# Design review: a minibinder for a Coleophoma ACB domain-containing protein

The target is an ACB domain-containing protein from Coleophoma, possibly a single domain of it.

Target sequence: MAPTLSAEFLKAKEDAKYLAKTPAPADLLDMYAFYRQAVQEPPFESAEKPSKFALKDRAKYSAWEKVVKEGVTPEAAQTKYIDHVEGMKKTYGFDPSREPVLWGAAA

Starting minibinder, 94 residues: NKYKEKLAGLSPEERKKRSKEIYEKAMDSVDDNDPEFILELSDIVSKYAKKNGVDIEDNLVDNMIRAIREYLKTTELSEEERKKFEDTLKYLNQ

Predicted starting complex, target first:
Amino acid sequence: MAPTLSAEFLKAKEDAKYLAKTPAPADLLDMYAFYRQAVQEPPFESAEKPSKFALKDRAKYSAWEKVVKEGVTPEAAQTKYIDHVEGMKKTYGFDPSREPVLWGAAA
Amino acid sequence: NKYKEKLAGLSPEERKKRSKEIYEKAMDSVDDNDPEFILELSDIVSKYAKKNGVDIEDNLVDNMIRAIREYLKTTELSEEERKKFEDTLKYLNQ
């Protein structure tokens, strides 16, 4: 059963569209990994491992796998995602009046 | 170039199969627990393809070698980062 997503998590997801500057790739990978672990659609165990030729997808899969191996539960991942987005708002700025940007869709 | 030496004397079909094997073996040697490096590798290959108007998958191993070599020439890297790319070149050139 998919986890219930908190209002704080959903707010963080929306806020992430309005970072004023492009985040560093490492921060985007972490955001993606925490998001996928929090949402569990699909669970990591059901996720398809990407082809060795799809390097970007390999990096995303690897980042998510690392979070799973660290024992981060879906509930903890929601908190990590929220905290990570708040940190990114401080680092990259937050401009809710800008055109929204999907930093790699749901990431 | 050891990659090209490994292909010498092979039929076109054998060269294609061997090139795929070399690529897969090299990528197996890249640390799957280093997503930042994998993403950076993807980025430099994509930028090389766009800049040079090539389909990377045509002559995949050769184009990856060229992309990494150009990146090493044009980018300031820590010793640790540089070694990761140099090791990837070694895997591709074996």

The site on the target includes the helical residues Pro25, Ala26, Leu28, Leu29, Leu55, Lys56, Arg58, Ala59, Ser62 and Ala63, and the loop residues Lys49, Lys52 and Phe53. All structures and binding effects here come from computation, not measurement. Each step mutates the working design, meaning the best binder so far, and is judged against it.

## Helices 2 and 3 and the connecting loop

Step 1 makes Leu39Tyr and Ser42Gly in helix 3. Leu39 rests on the target's Pro25, Leu29, Lys56 and Ala59, and Ser42 on its Leu55. The variant is predicted to outperform the starting binder and becomes the working design. Tyr39 keeps the same partners, Gly42 makes little contact, and binder Asp43 gains a salt bridge to target Lys56, while binder Met27 and Pro35 lose some packing. The ring may cover this largely nonpolar patch better, though neither mutation is tested alone.

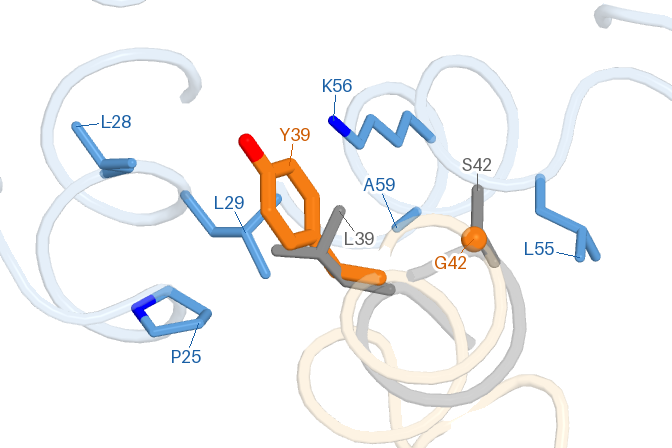
Leu39Tyr and Ser42Gly near target Pro25, Leu29, Leu55 and Lys56, with old side chains gray, new ones orange and target residues blue. These views use one predicted model apiece and draw its polar contacts as dashes; the discussion ignores those that don't recur across predictions.

Step 2 combines Glu24Lys, Met27Gln, Glu40Lys and Leu60Ile. Glu24 (helix 2) and Leu60 (helix 4) lie against target Phe53, while Met27 grazes target Leu55 and Glu40 target Pro25. The computed verdict is a large loss, with no reliable bound structure. Replacing two acids with lysines may be costly beside a lysine-rich site.

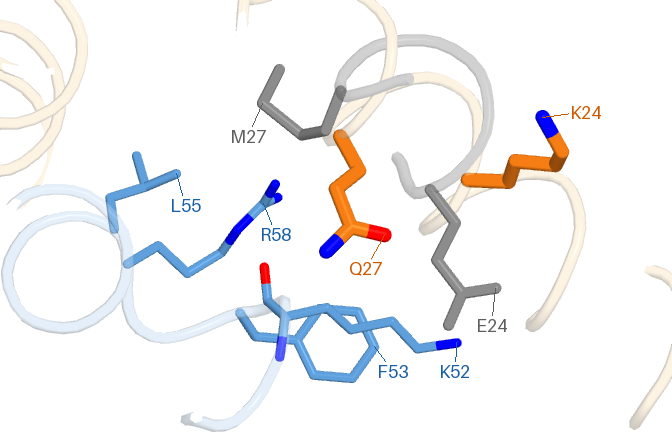
Met27Gln and Glu24Lys with target Lys52, Phe53, Leu55 and Arg58.

Step 3 makes Pro35Ala early in helix 3, where proline touches target Ala59 and Lys66. The mutation improves predicted binding and is kept. Ala35 retains only the Ala59 contact, and binder Asn33 loses a backbone hydrogen bond to target Lys66. Contacts do not explain the gain; alanine may let the helix settle more comfortably.

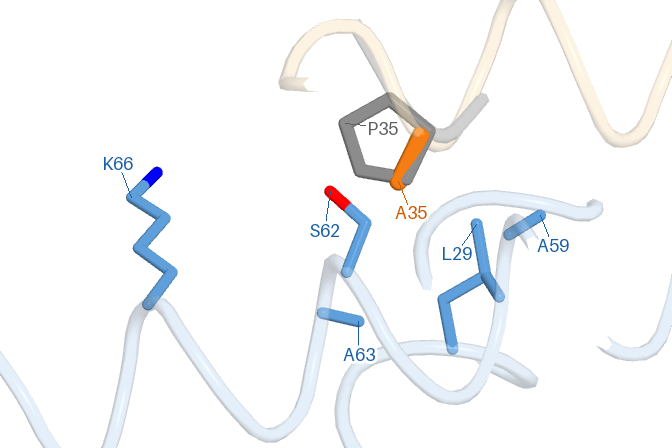
Pro35Ala with target Ala59, Ser62, Ala63 and Lys66.

Step 4 brings Met27Arg, Asp28Glu, Asp32Ala and Ala35Arg. Met27 skims target Arg58, Asp28 pairs with target Lys52, and Ala35 meets target Ala59. The binder's loop residue Asp32 forms salt bridges with target Lys49 and Arg58 and a backbone hydrogen bond with Ser62. The variant is modelled to associate far less readily, and no credible complex emerges. Removing an acid and adding arginines probably turns attraction into repulsion.

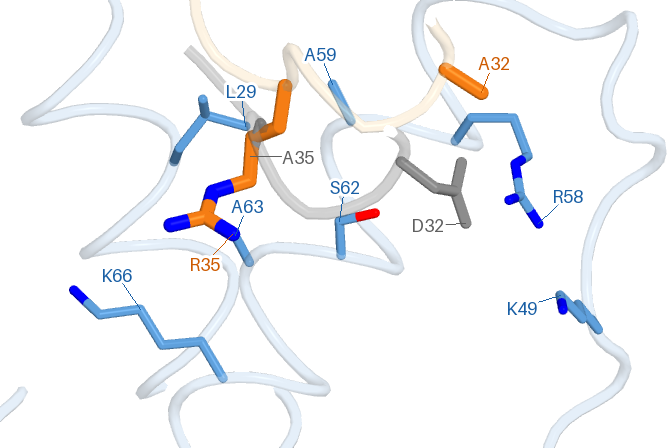
Ala35Arg and Asp32Ala with target Lys49, Arg58, Ala59 and Ser62.

## Around the target's Phe53 and Leu55

Step 5 tries Glu24Trp, replacing a side chain that leans on target Phe53. We would expect weaker binding than the working design's. Trp24 touches both Lys52 and Phe53 of the target, so extra contact apparently fails to offset the added bulk or lost negative charge.

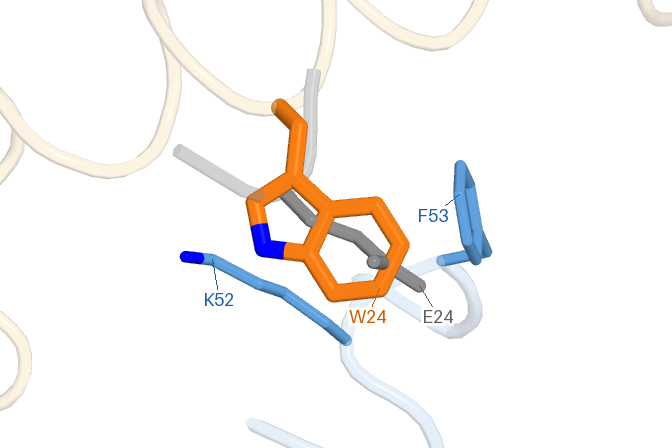
Glu24Trp beside target Lys52 and Phe53.

Step 6 makes Ile38Phe in helix 3, where isoleucine sits against target Leu55 and Ala59. Computationally, this binder compares very unfavorably with the working design. Phe38 has the same partners, which suggests that the rigid ring fits the space poorly.

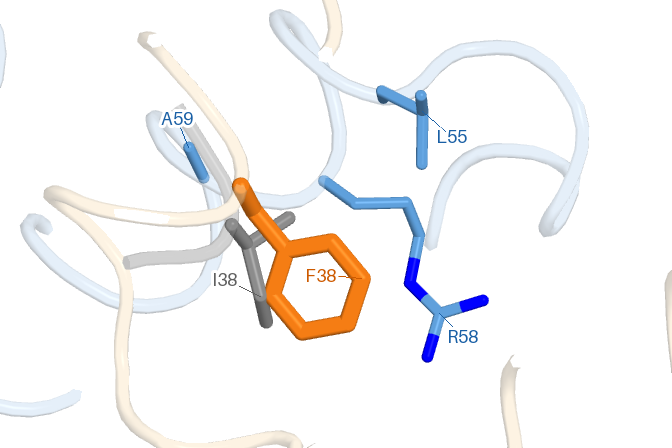
Ile38Phe with target Leu55, Arg58 and Ala59.

Step 7 pairs Met27Glu with Ile38Gly. Met27 just reaches target Arg58, and Ile38 covers target Leu55 and Ala59. The variant is predicted to underperform badly and cannot be placed reliably. Glycine removes the nonpolar side chain and may loosen the helix, although Glu27 could also contribute.

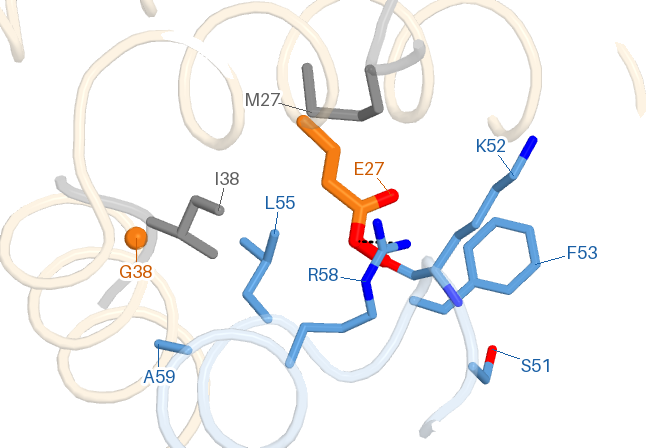
Ile38Gly and Met27Glu with target Lys52, Leu55, Arg58 and Ala59.

Step 8 makes Tyr23Phe and Glu36Ile. Tyr23 in helix 2 contacts target Lys52 and Phe53 and hydrogen-bonds to that lysine's backbone; Glu36 brushes target Pro25, Ala26 and Leu29. The predicted verdict is neutral, so neither is kept. Phe23 lies on target Phe53 and Leu55, Ile36 on target Ala26, and binder Met27 also settles on that leucine. New packing may balance the lost hydrogen bond.

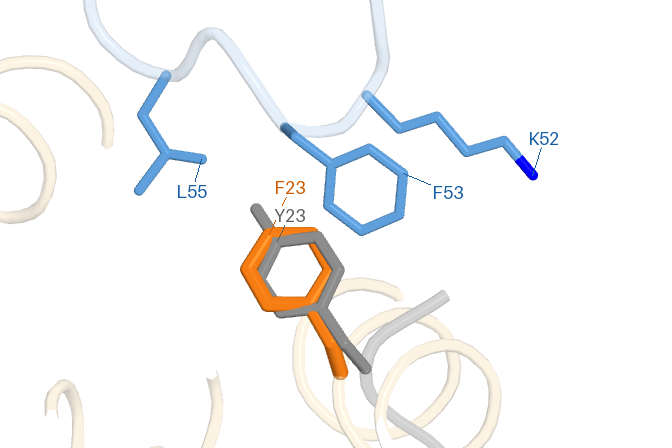
Tyr23Phe with target Lys52, Phe53 and Leu55.

## The acidic loop and helix 3

Step 9 combines Asp32Glu, Ala35Glu, Leu41Thr and Leu60Met. The original residues contact, respectively, the target's Lys49, Arg58 and Ser62; its Ala59; its Leu55; and its Phe53. Together the mutations worsen predicted binding. Thr41 and Met60 keep their partners, and Glu35 adds target Leu29 and a salt bridge to target Lys66. Glu32, however, loses the aspartate's salt bridges, which may outweigh those additions.

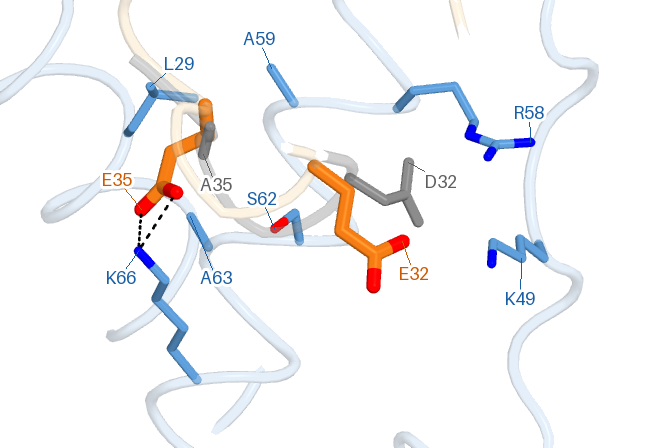
Ala35Glu and Asp32Glu with target Lys49, Arg58, Ser62 and Lys66.

Step 10 joins Asp32Glu with Tyr39Phe. Asp32 holds the same partners, and Tyr39 spans target Pro25, Leu29, Lys56 and Ala59. The variant is modelled to associate about as readily as the working design, which stays. Glu32 keeps only the backbone bond to target Ser62, and Phe39 adds target Leu28. Unless opposing effects cancel, neither the hydroxyl nor those salt bridges seem essential, so Glu32 alone may not explain step 9.

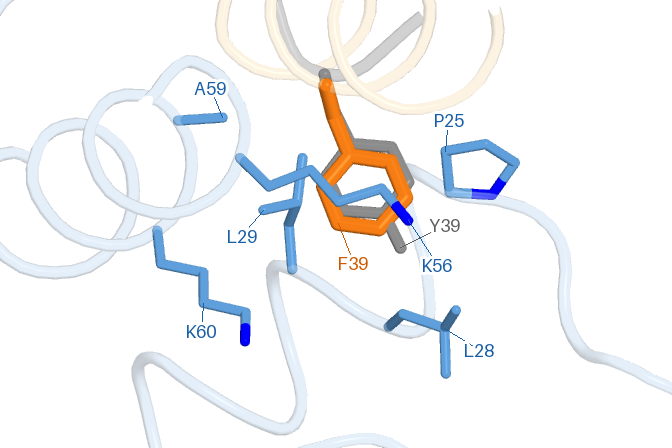
Tyr39Phe with target Pro25, Leu28, Leu29, Lys56 and Ala59.

Step 11 makes Glu24Asp and Leu41Glu, at residues touching target Phe53 and Leu55 respectively. Binding is expected to be much weaker, and no dependable bound arrangement is found. A charge beside the target's leucine is a plausible cause, as is the shorter reach of Asp24.

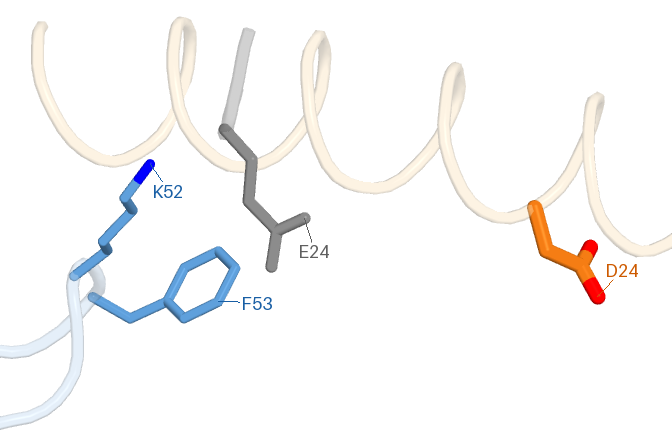
Glu24Asp, overlaid on the earlier design's pose, with target Lys52 and Phe53.

Step 12 introduces Lys20Arg and Glu36Val. Lys20 in helix 2 rests on target Phe53, while Glu36 only skims target Pro25, Ala26 and Leu29. Computationally, the pair binds more favorably and is carried forward. Arg20 keeps the lysine's partner, Val36 sits on target Ala26, and binder Glu40 reaches target Pro25. Valine may suit this nonpolar edge, but its share cannot be separated from arginine's, and isoleucine here was part of a neutral pair.

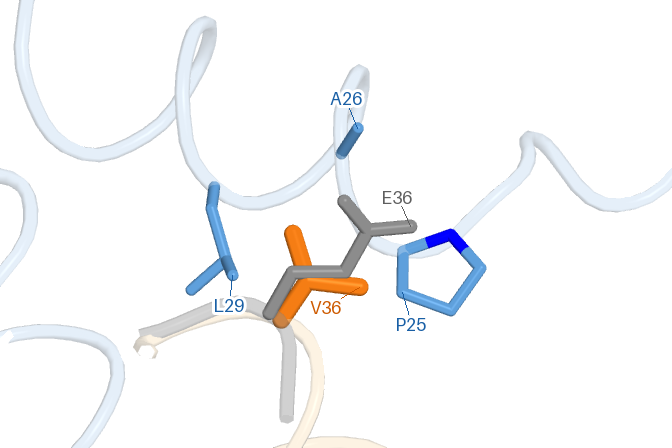
Glu36Val with target Pro25, Ala26 and Leu29.

Step 13 makes Asp32Pro, Ala35Val, Ile38Val and Leu41Ile. Asp32 engages target Arg58 and Ser62, and the others together cover target Leu55 and Ala59. Predicted binding falls short of the working design's. Pro32 hardly meets the target, Val35 shifts to target Leu29 and Ser62, and Val38 and Ile41 keep their partners. Salt bridges disappear at binder positions 28 and 32, possibly because proline reshapes the loop.

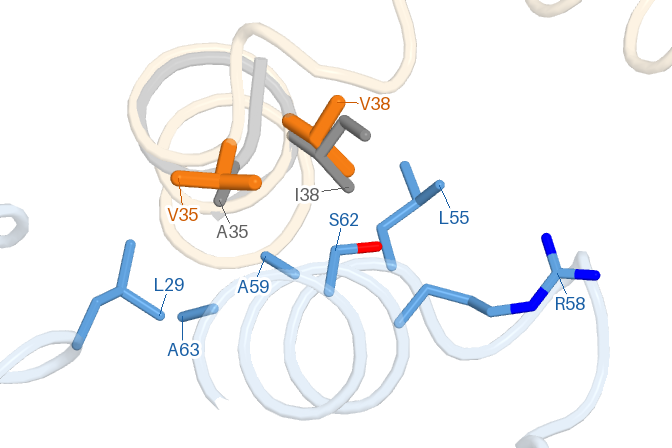
Ala35Val and Ile38Val with target Leu29, Leu55, Ala59 and Ser62.

## The target's Phe53 loop and Pro25 patch

Step 14 combines Arg20Tyr, Tyr23His, Asp28Glu and Leu60Ala. Arg20, Tyr23 and Leu60 surround target Phe53, while Tyr23 and Asp28 engage target Lys52. The computed verdict is a large loss. The new residues at 20, 23 and 60 still touch the phenylalanine, but binder Glu24 leaves it, and neither His23 nor Glu28 holds the lysine. A looser grip on this loop is the likely cost.

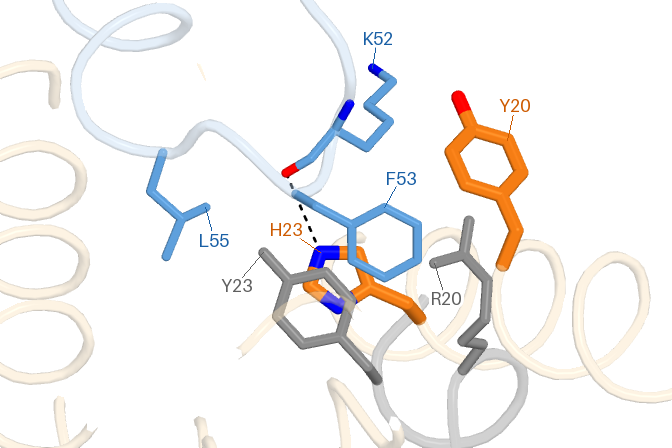
Tyr23His and Arg20Tyr with target Lys52, Phe53 and Leu55.

Step 15 tries Arg20Trp and Tyr39His. Arg20 contacts target Phe53, and Tyr39 covers target Pro25, Leu28, Leu29, Lys56 and Ala59. The mutations make predicted binding far worse. Trp20 keeps its partner, but His39 reaches only target Pro25 and Leu29. The smaller, more polar ring probably covers the patch poorly, though tryptophan may share responsibility.

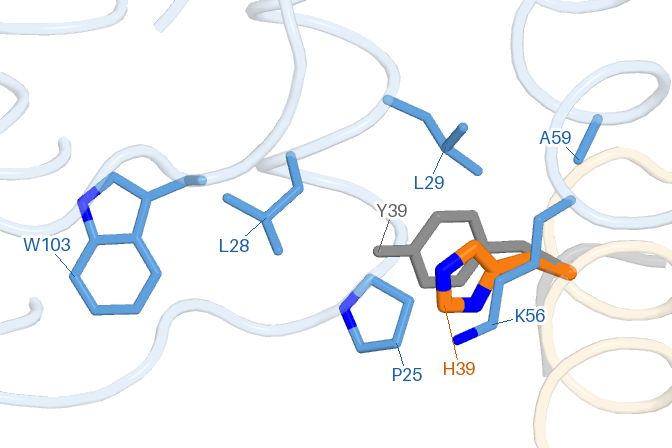
Tyr39His with target Pro25, Leu28, Leu29, Lys56 and Ala59.

Step 16 makes Tyr23Phe, Val45Ala, Asn59Asp and Asp62Gly. Only Tyr23 has steady contacts, with target Lys52 and Phe53. We would expect stronger binding, and all four are kept. Phe23 lies on target Phe53 and Leu55, and the other three still make no lasting contact. Binder Glu24 gains target Lys52 and Asp32 regains target Lys49, while binder Glu40 and Leu41 lose their packing. Since Tyr23Phe also appears in neutral step 8, indirect effects of the other mutations may matter.

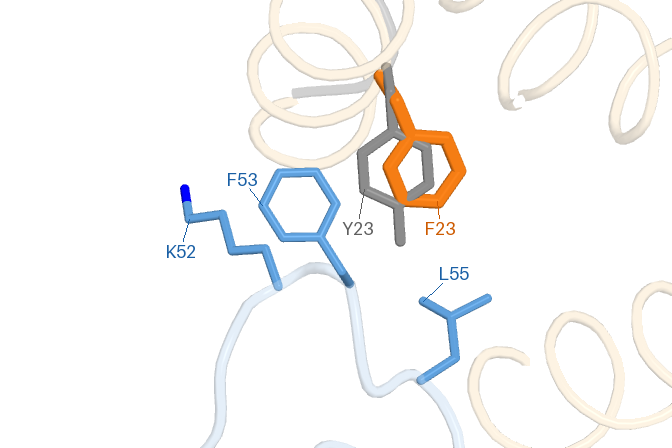
Tyr23Phe beside target Lys52, Phe53 and Leu55.

Step 17 restores two starting residues with Val36Glu and Tyr39Leu. Val36 touches target Ala26, and Tyr39 target Pro25, Leu29, Lys56 and Ala59. Computationally, the variant binds much less favorably. Leu39 keeps those partners, but Glu36 makes only glancing contact, binder Asp32 loses target Lys49, and binder Asp43 no longer packs against target Lys56. This fits a preference for a ring at 39, a nonpolar residue at 36, or both.

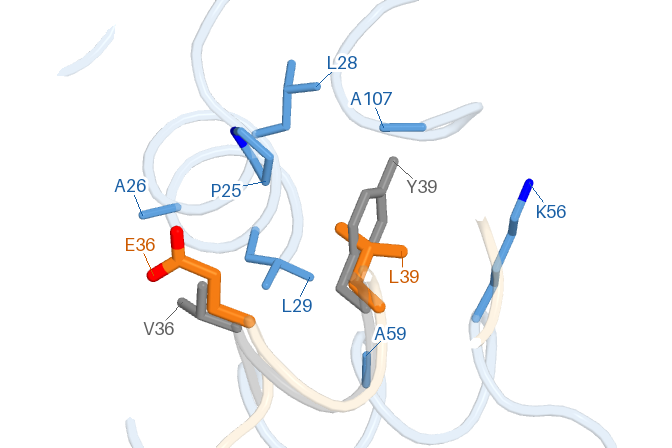
Tyr39Leu and Val36Glu with target Pro25, Ala26, Leu29 and Lys56.

## The centre and the periphery

Step 18 makes Ile38Asp and Asp43Tyr. Ile38 rests on target Leu55 and Ala59, and Asp43 lies against target Lys56 in a salt bridge. The variant is predicted to underperform severely, with no trustworthy complex. It probably suffers from placing a charge on a nonpolar surface while removing one that had a partner.

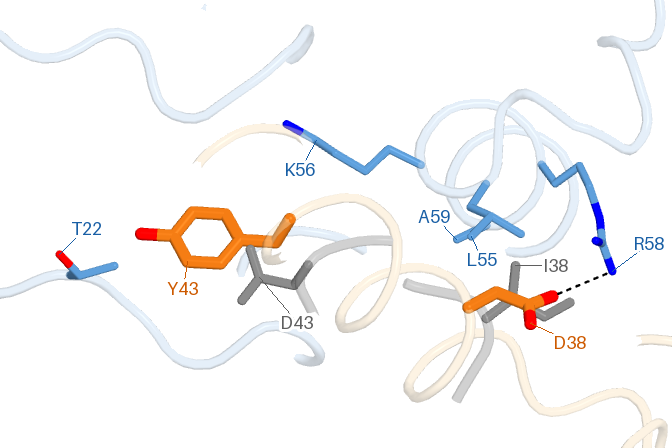
Ile38Asp and Asp43Tyr with target Leu55, Lys56, Arg58 and Ala59.

Step 19 makes Leu7Val in helix 1 and Glu57Asp in a loop, where neither original residue steadily touches the target. The predicted verdict is neutral, and the working design stays. Neither replacement makes lasting contact, which likely explains the result.

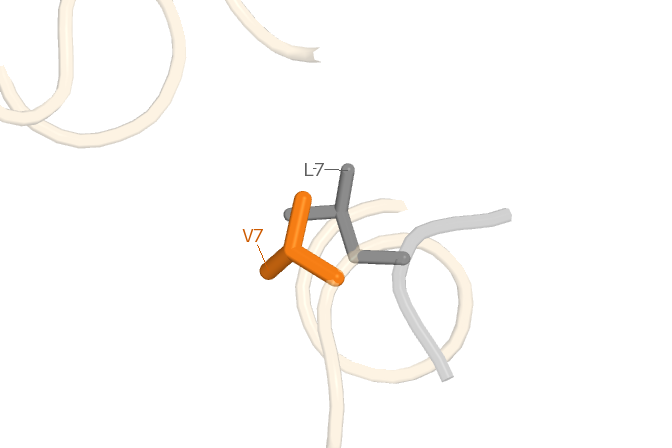
Leu7Val, with no target residue near enough to draw.

## What the target wants

The best design is the one from step 16, predicted to bind far better than the start. It carries Lys20Arg, Tyr23Phe, Pro35Ala, Glu36Val, Leu39Tyr, Ser42Gly, Val45Ala, Asn59Asp and Asp62Gly.

Final sequence: NKYKEKLAGLSPEERKKRSREIFEKAMDSVDDNDAVFIYELGDIASKYAKKNGVDIEDDLVGNMIRAIREYLKTTELSEEERKKFEDTLKYLNQ

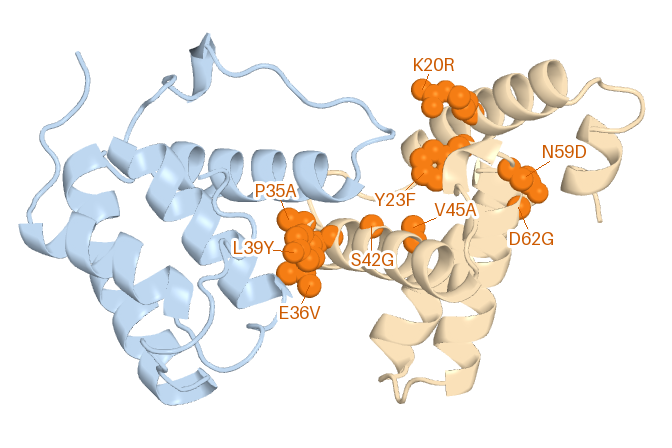
The final complex, with the target pale blue, the binder pale orange and side chains that differ from the start as orange spheres.

The predictions favor a closely fitted nonpolar face on helix 3. Binder Ile38 suits target Leu55 and Ala59, and position 39 favors tyrosine, or probably phenylalanine, over target Pro25 and Leu29. Alanine is preferred at 35, and valine fits at 36. Binder Arg20, Phe23, Glu24 and Leu60 enclose target Phe53. Around this core, binder Asp28 pairs with target Lys52, Asp32 with target Lys49 and Arg58, and Asp43 with target Lys56.

Single mutations argue against phenylalanine at binder position 38, tryptophan at 24 and proline at 35. With less certainty, combined mutations argue against glycine at 38, acids at 38 or 41, histidine at 23 or 39, and trading the binder's acids for positive charge near this basic site.